# Editing a nanobody against a DUF4296 domain-containing protein

The target, a DUF4296 domain-containing protein: MKKTIFFFVFVIGVISCGDDKAPPYLLSEDEMVGVMVDIHMAEGMASSLPVSYDSSKKLYPLFESRVFEKHQVTDTTYTKSLEFYLRDTEKMKELYGRVIDSLNVKEKIGQEED

The starting nanobody, numbered sequentially along its chain: QVQLVESGGGLVQAGGSLRLSCAASGFLSDDIVMAWYRQAPGKQRELVAAIDTDGSTVYADFVKGRFTISRGNAKNTVYLQMNSLSVEDTAVYYCATFEFGPDMPINPYWGQGTQVTVSS

All structures and effects described here are computed predictions, and none is measured.

## A to S at position 50

Carrying A to S at position 50, the binder is predicted to bind far more weakly than the starting design. Its A50, in CDR2, only grazes target L59 and L62, yet with serine no reliable complex emerges. A hydroxyl may be poorly tolerated beside these leucines.

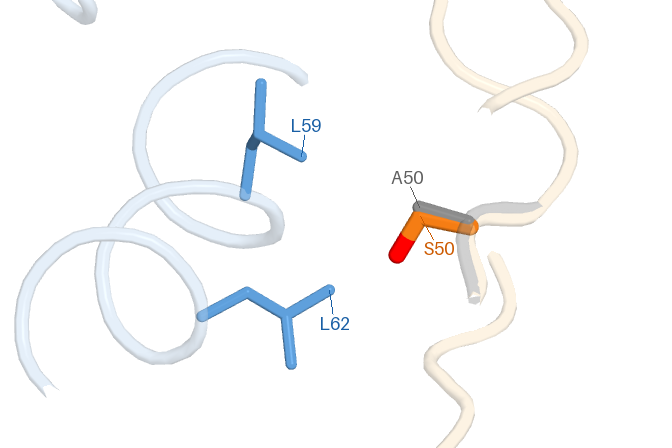
A to S at position 50, overlaid on the earlier pose, with the old side chain gray, the new one orange, and target L59 and L62 blue. Throughout, dashed lines are the polar contacts of just the one model drawn; the description keeps to bonds found in a majority of the models.

## F to D at position 98

F to D at position 98 is expected to weaken binding greatly. In CDR3, F98 rests against target L49, L59 and F63, whereas the aspartate design cannot be placed with confidence. The likely cause is a small, charged side chain replacing a ring on a hydrophobic patch.

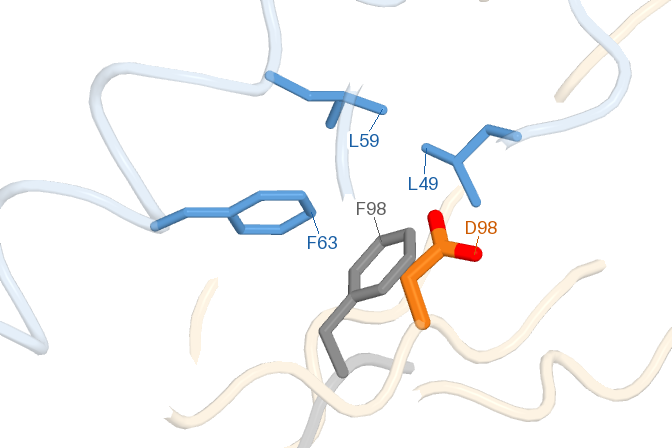
F to D at position 98, with target L49, L59 and F63.

## V to I at position 33, G to R at position 101

Compared with the starting design, V to I at position 33 with G to R at position 101 produces tighter predicted binding. In CDR1, V33 only skims target L59, L62 and R66, while I33 packs against L62 and F63. Position 101, in CDR3, makes no lasting contact before or after, and binder M104 leaves target D38. Isoleucine's extra carbon plausibly fills a gap, although neither edit is tested alone. Both are carried forward.

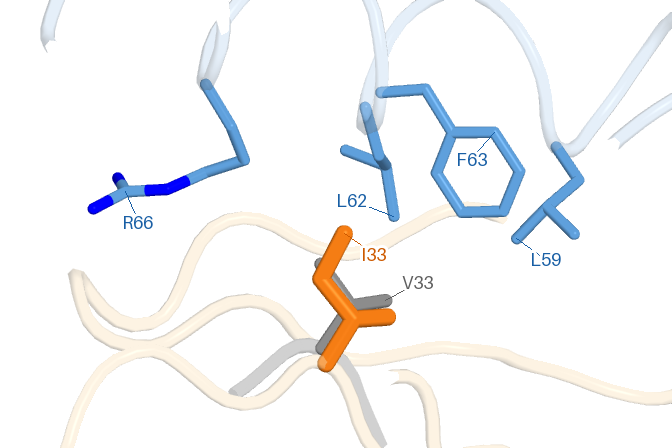
V to I at position 33, with target L59, L62, F63 and R66.

## A to V at position 50, D to P at position 52, D to A at position 103

The takeaway for these edits is that predicted binding deteriorates sharply. Beforehand, binder A50 lies near target L59 and L62, binder D52 forms a salt bridge with target R66, and binder D103 brushes target K106. Afterward, no dependable pose remains. Crowding, lost charge pairing or a proline-distorted CDR2 could each contribute.

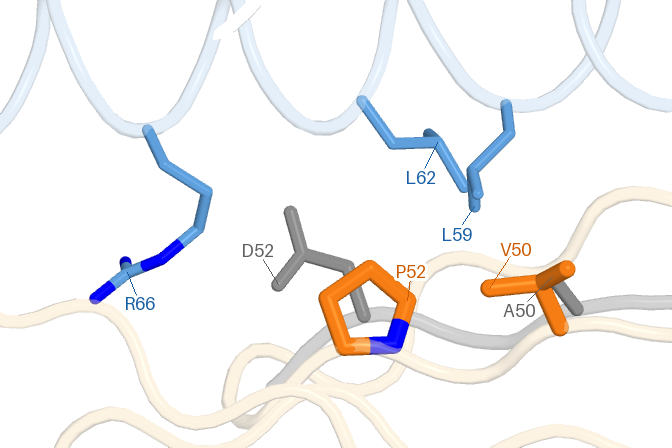
A to V at position 50 and D to P at position 52, with target L59, L62 and R66.

## I to F at position 33

A CDR1 edit, I to F at position 33, greatly weakens modelled binding. I33 fits against target L62 and F63, but phenylalanine yields no convincing complex. Both are hydrophobic, so the ring is probably too bulky for a space that accepts valine and isoleucine.

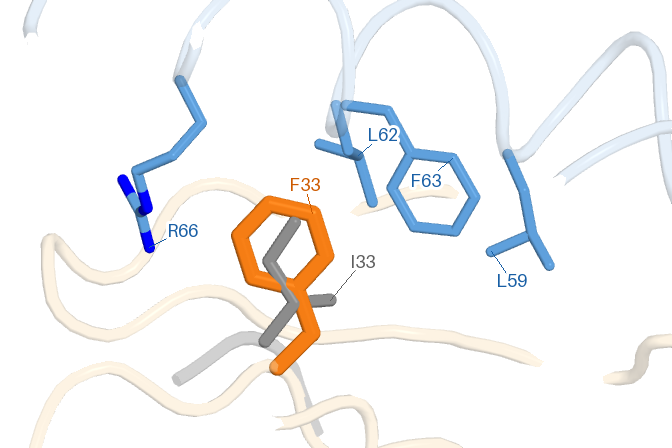
I to F at position 33, with target L59, L62, F63 and R66.

## F to I at position 98, F to E at position 100, I to A at position 106

For these CDR3 edits, the predicted binding verdict is strongly unfavorable. Binder I98 keeps target L59 and F63 but loses L49. Binder E100 trades target F63 for M45 and forms a salt bridge with R66, while binder A106 retains target M45 but loses A42 and F63. The new charge pair apparently cannot repay so much lost hydrophobic packing.

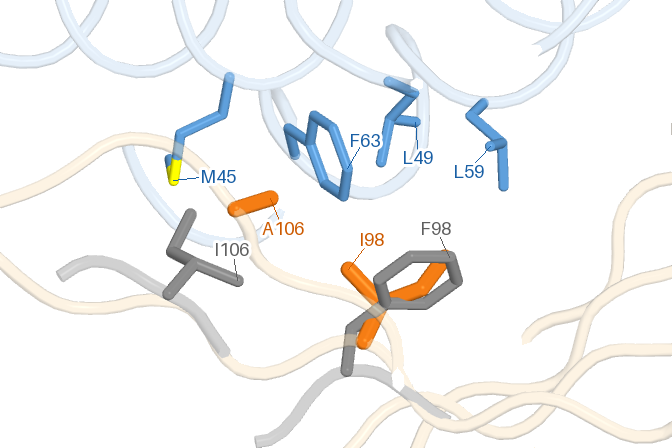
I to A at position 106 and F to I at position 98, with the old binder overlaid on the new pose beside target M45, L49, L59 and F63.

## T to R at position 53

Carrying T to R at position 53, the binder forms a stronger predicted interaction than the best design so far. In CDR2, T53 scarcely reaches target R66, and R53 puts a like charge beside it, which does not itself explain the gain. The benefit may be indirect: binder D54 gains a salt bridge with target R66, and binder L47 and M104 now meet target L59 and I109, respectively. The edit is kept.

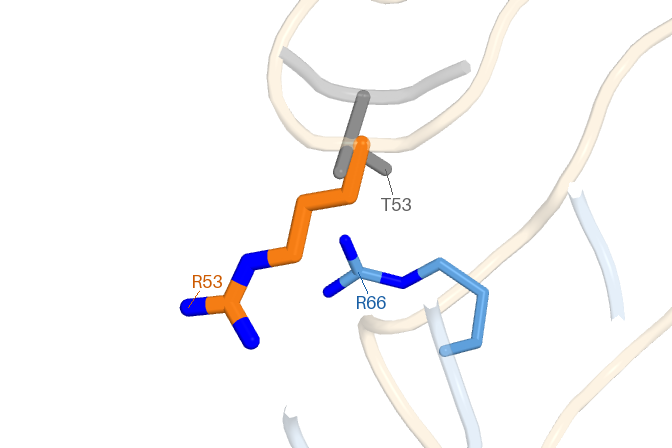
T to R at position 53, with target R66.

## I to P at position 51, S to G at position 56

Together, these edits are expected to weaken binding severely. Binder I51 and S56 touch target L62 only lightly, so their contacts do not explain why the design has no trustworthy pose. Proline restricts the backbone and glycine loosens it, and either might disturb CDR2.

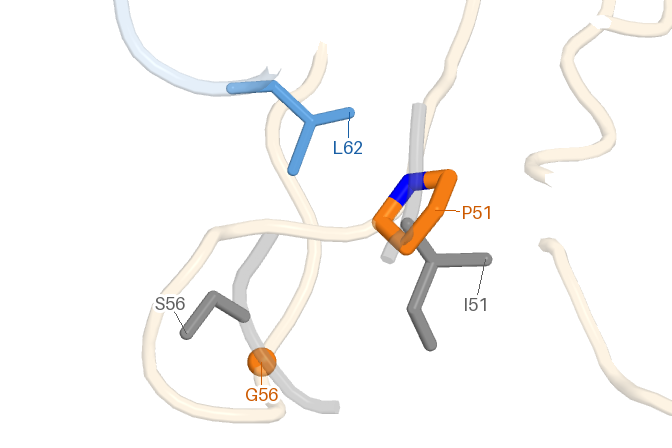
I to P at position 51 and S to G at position 56, with target L62.

## R to Y at position 53, D to N at position 54, F to R at position 100

Compared with the best design so far, these edits produce far looser predicted binding. Binder R53, D54 and F100 all adjoin target R66, with D54 forming a salt bridge and F100 also covering target F63. The edited binder finds no reliable placement. Removing an acid and putting a positive charge in the ring's place may make R66 harder to accommodate.

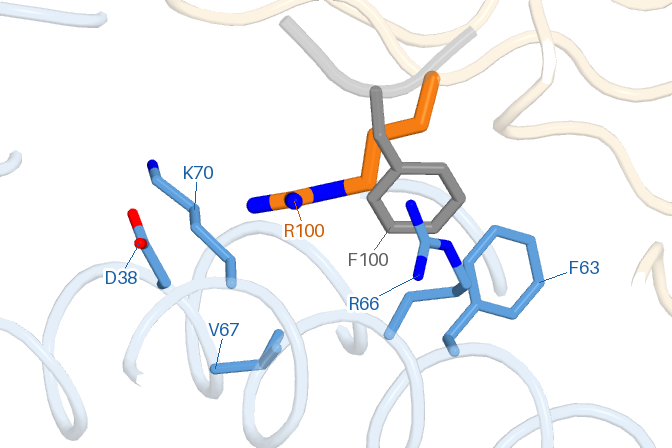
F to R at position 100, with target D38, F63, R66, V67 and K70.

## S to K at position 56, N to S at position 107, P to A at position 108

The takeaway for this combination is that predicted binding improves. In CDR2, K56 lies against target L62, which serine hardly reached, probably using its long hydrocarbon stem. In CDR3, position 107 still has no steady contact, and A108 preserves proline's contact with target M45.

Elsewhere, binder D103 gains a salt bridge with target K106, and binder D52 and P105 reach target L62 and G110, respectively, although binder P102 loses a backbone hydrogen bond to target K70. The edits share the credit, and all are carried forward.

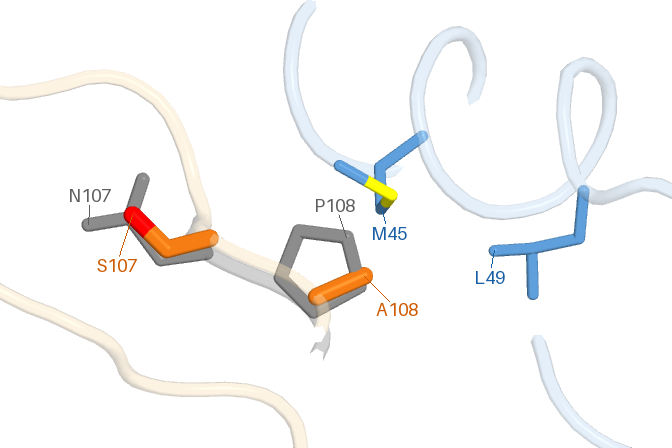
P to A at position 108 and N to S at position 107, with target M45 and L49.

## D to Y at position 52, D to N at position 54, F to Y at position 98

Spanning CDR2 and CDR3, these edits greatly weaken computed binding. Binder Y52 still contacts target L62 and R66, and binder Y98 still covers target L49, L59 and F63, while binder N54 merely grazes target E69. Neither Y52 nor N54 keeps aspartate's salt bridge to target R66. That loss is a plausible cause, though the added hydroxyl at position 98 may also cost something.

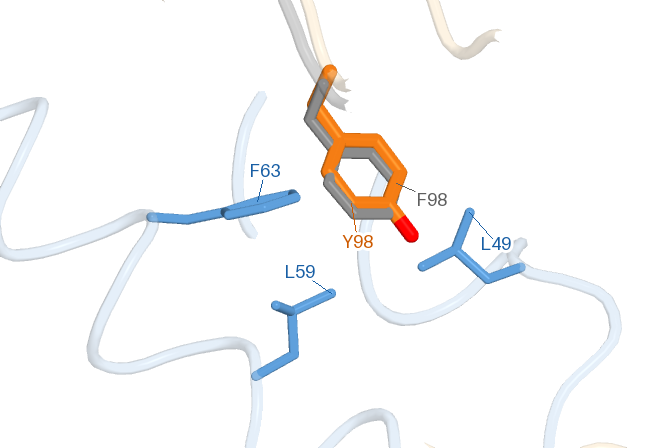
F to Y at position 98, with target L49, L59 and F63.

## P to L at position 102, I to Q at position 106

For this CDR3 pair, the modelled binding verdict is strongly unfavorable. Binder L102 engages target K70 more fully than proline does, but binder Q106 gives up target A42 and F63, keeping only M45. Binder D103 also loses its salt bridge to target K106. A polar amide probably suits isoleucine's hydrophobic site poorly.

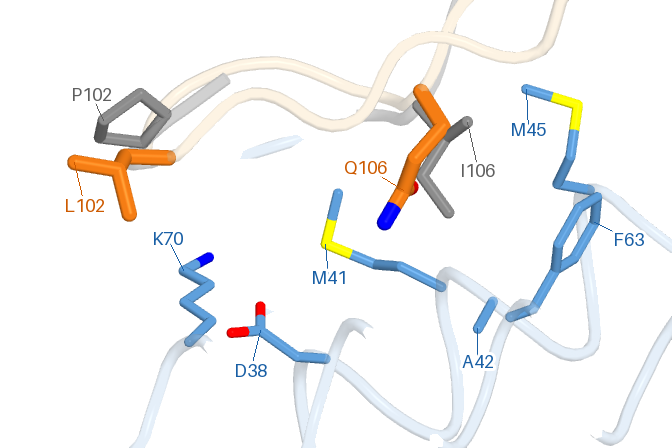
I to Q at position 106 and P to L at position 102, with target A42, M45, F63 and K70 among the residues drawn.

## D to Q at position 54, P to W at position 105

Carrying these edits, the binder forms a predicted interaction that roughly matches that of the best design so far. Binder Q54 gives up the salt bridge with target R66, but replaces a like-charge approach to target E69 with a hydrogen bond. In CDR3, W105 contacts target M41 instead of proline's partners, target K106 and G110. Gains and losses seem to cancel, and the edits are not kept.

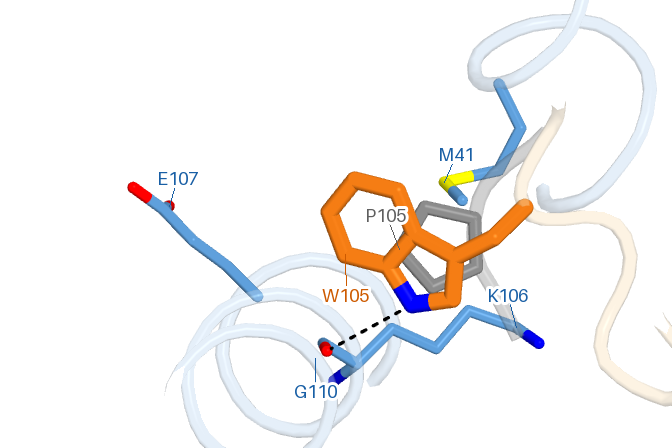
P to W at position 105, with target M41, K106, E107 and G110.

## I to P at position 33

I to P at position 33 is expected to weaken binding drastically. Binder I33 now nestles among target L62, F63 and R66, and with proline no credible complex forms. Proline probably fills this space poorly and may also distort the CDR1 backbone.

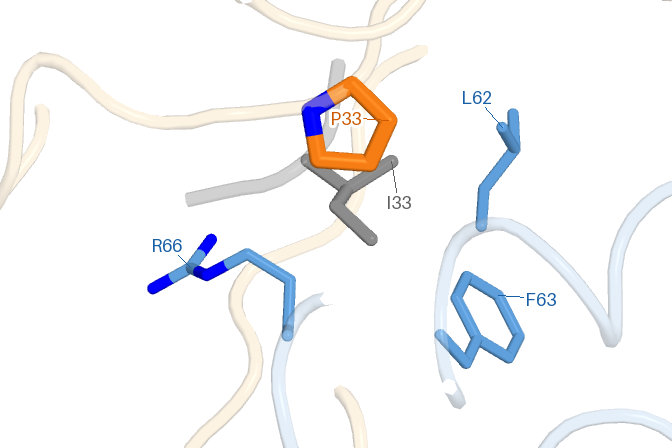
I to P at position 33, with target L62, F63 and R66.

## I to L at position 106

Compared with the best design so far, I to L at position 106 produces looser predicted binding. Leucine meets the same target residues, A42, M45 and F63, but the salt bridge from binder D103 to target K106 disappears. The different branching may shift CDR3.

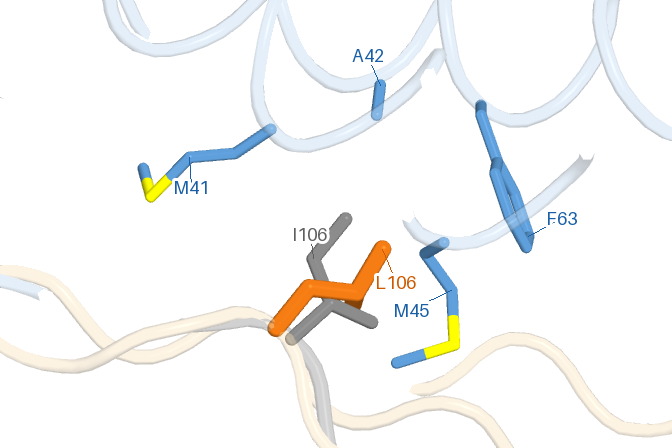
I to L at position 106, with target M41, A42, M45 and F63.

## D to S at position 30, I to V at position 106, A to Q at position 108

The takeaway for these edits is that computed binding deteriorates. Position 30, in CDR1, has no stable contact either way. Binder Q108 adds target L49 to M45, but the shorter binder V106 loses target A42 and F63. Binder D103 again parts from target K106. The added contact seems insufficient to offset these losses.

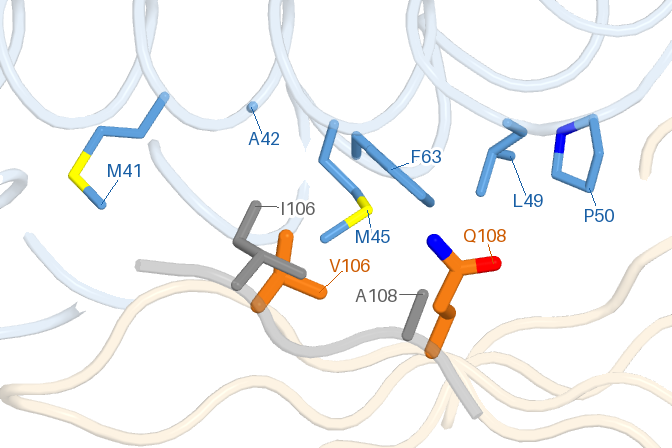
I to V at position 106 and A to Q at position 108, with target M41, A42, M45, L49, P50 and F63.

## The resulting design and what the target favors

The best design overall: QVQLVESGGGLVQAGGSLRLSCAASGFLSDDIIMAWYRQAPGKQRELVAAIDRDGKTVYADFVKGRFTISRGNAKNTVYLQMNSLSVEDTAVYYCATFEFRPDMPISAYWGQGTQVTVSS

It carries I33, R53, K56, R101, S107 and A108, and is predicted to bind far better than the starting design, through a confidently modelled interface.

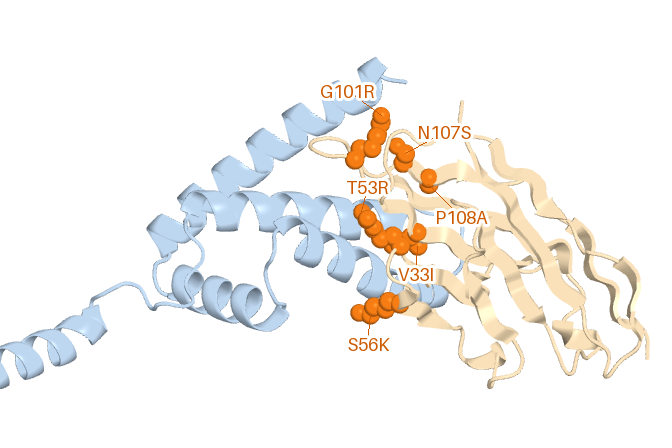
The whole complex, with the target pale blue, the binder pale orange and side chains that differ from the start as orange spheres.

The predictions favor hydrophobic packing around target F63, supplied by binder I33, F98, F100 and I106. Shape appears to matter: isoleucine is preferred to phenylalanine or proline at position 33, and even to leucine at 106.

They also favor acids around target R66, where binder D31, D52 and D54 form salt bridges with binder R53 alongside. Binder K56 and V58 cover target L62, while binder R101 and D103 pair with target E113 and K106, respectively. The unedited framework holds target V51 through Y37, R45 and W110, and target K58 through L47 and D61.

The predictions disfavor serine in place of binder A50 and aspartate at position 98. On the less direct evidence of combined edits, they also argue against putting proline at position 51 or 52, removing D52 and D54 together, or making the CDR3 side chains that face target F63 smaller or polar.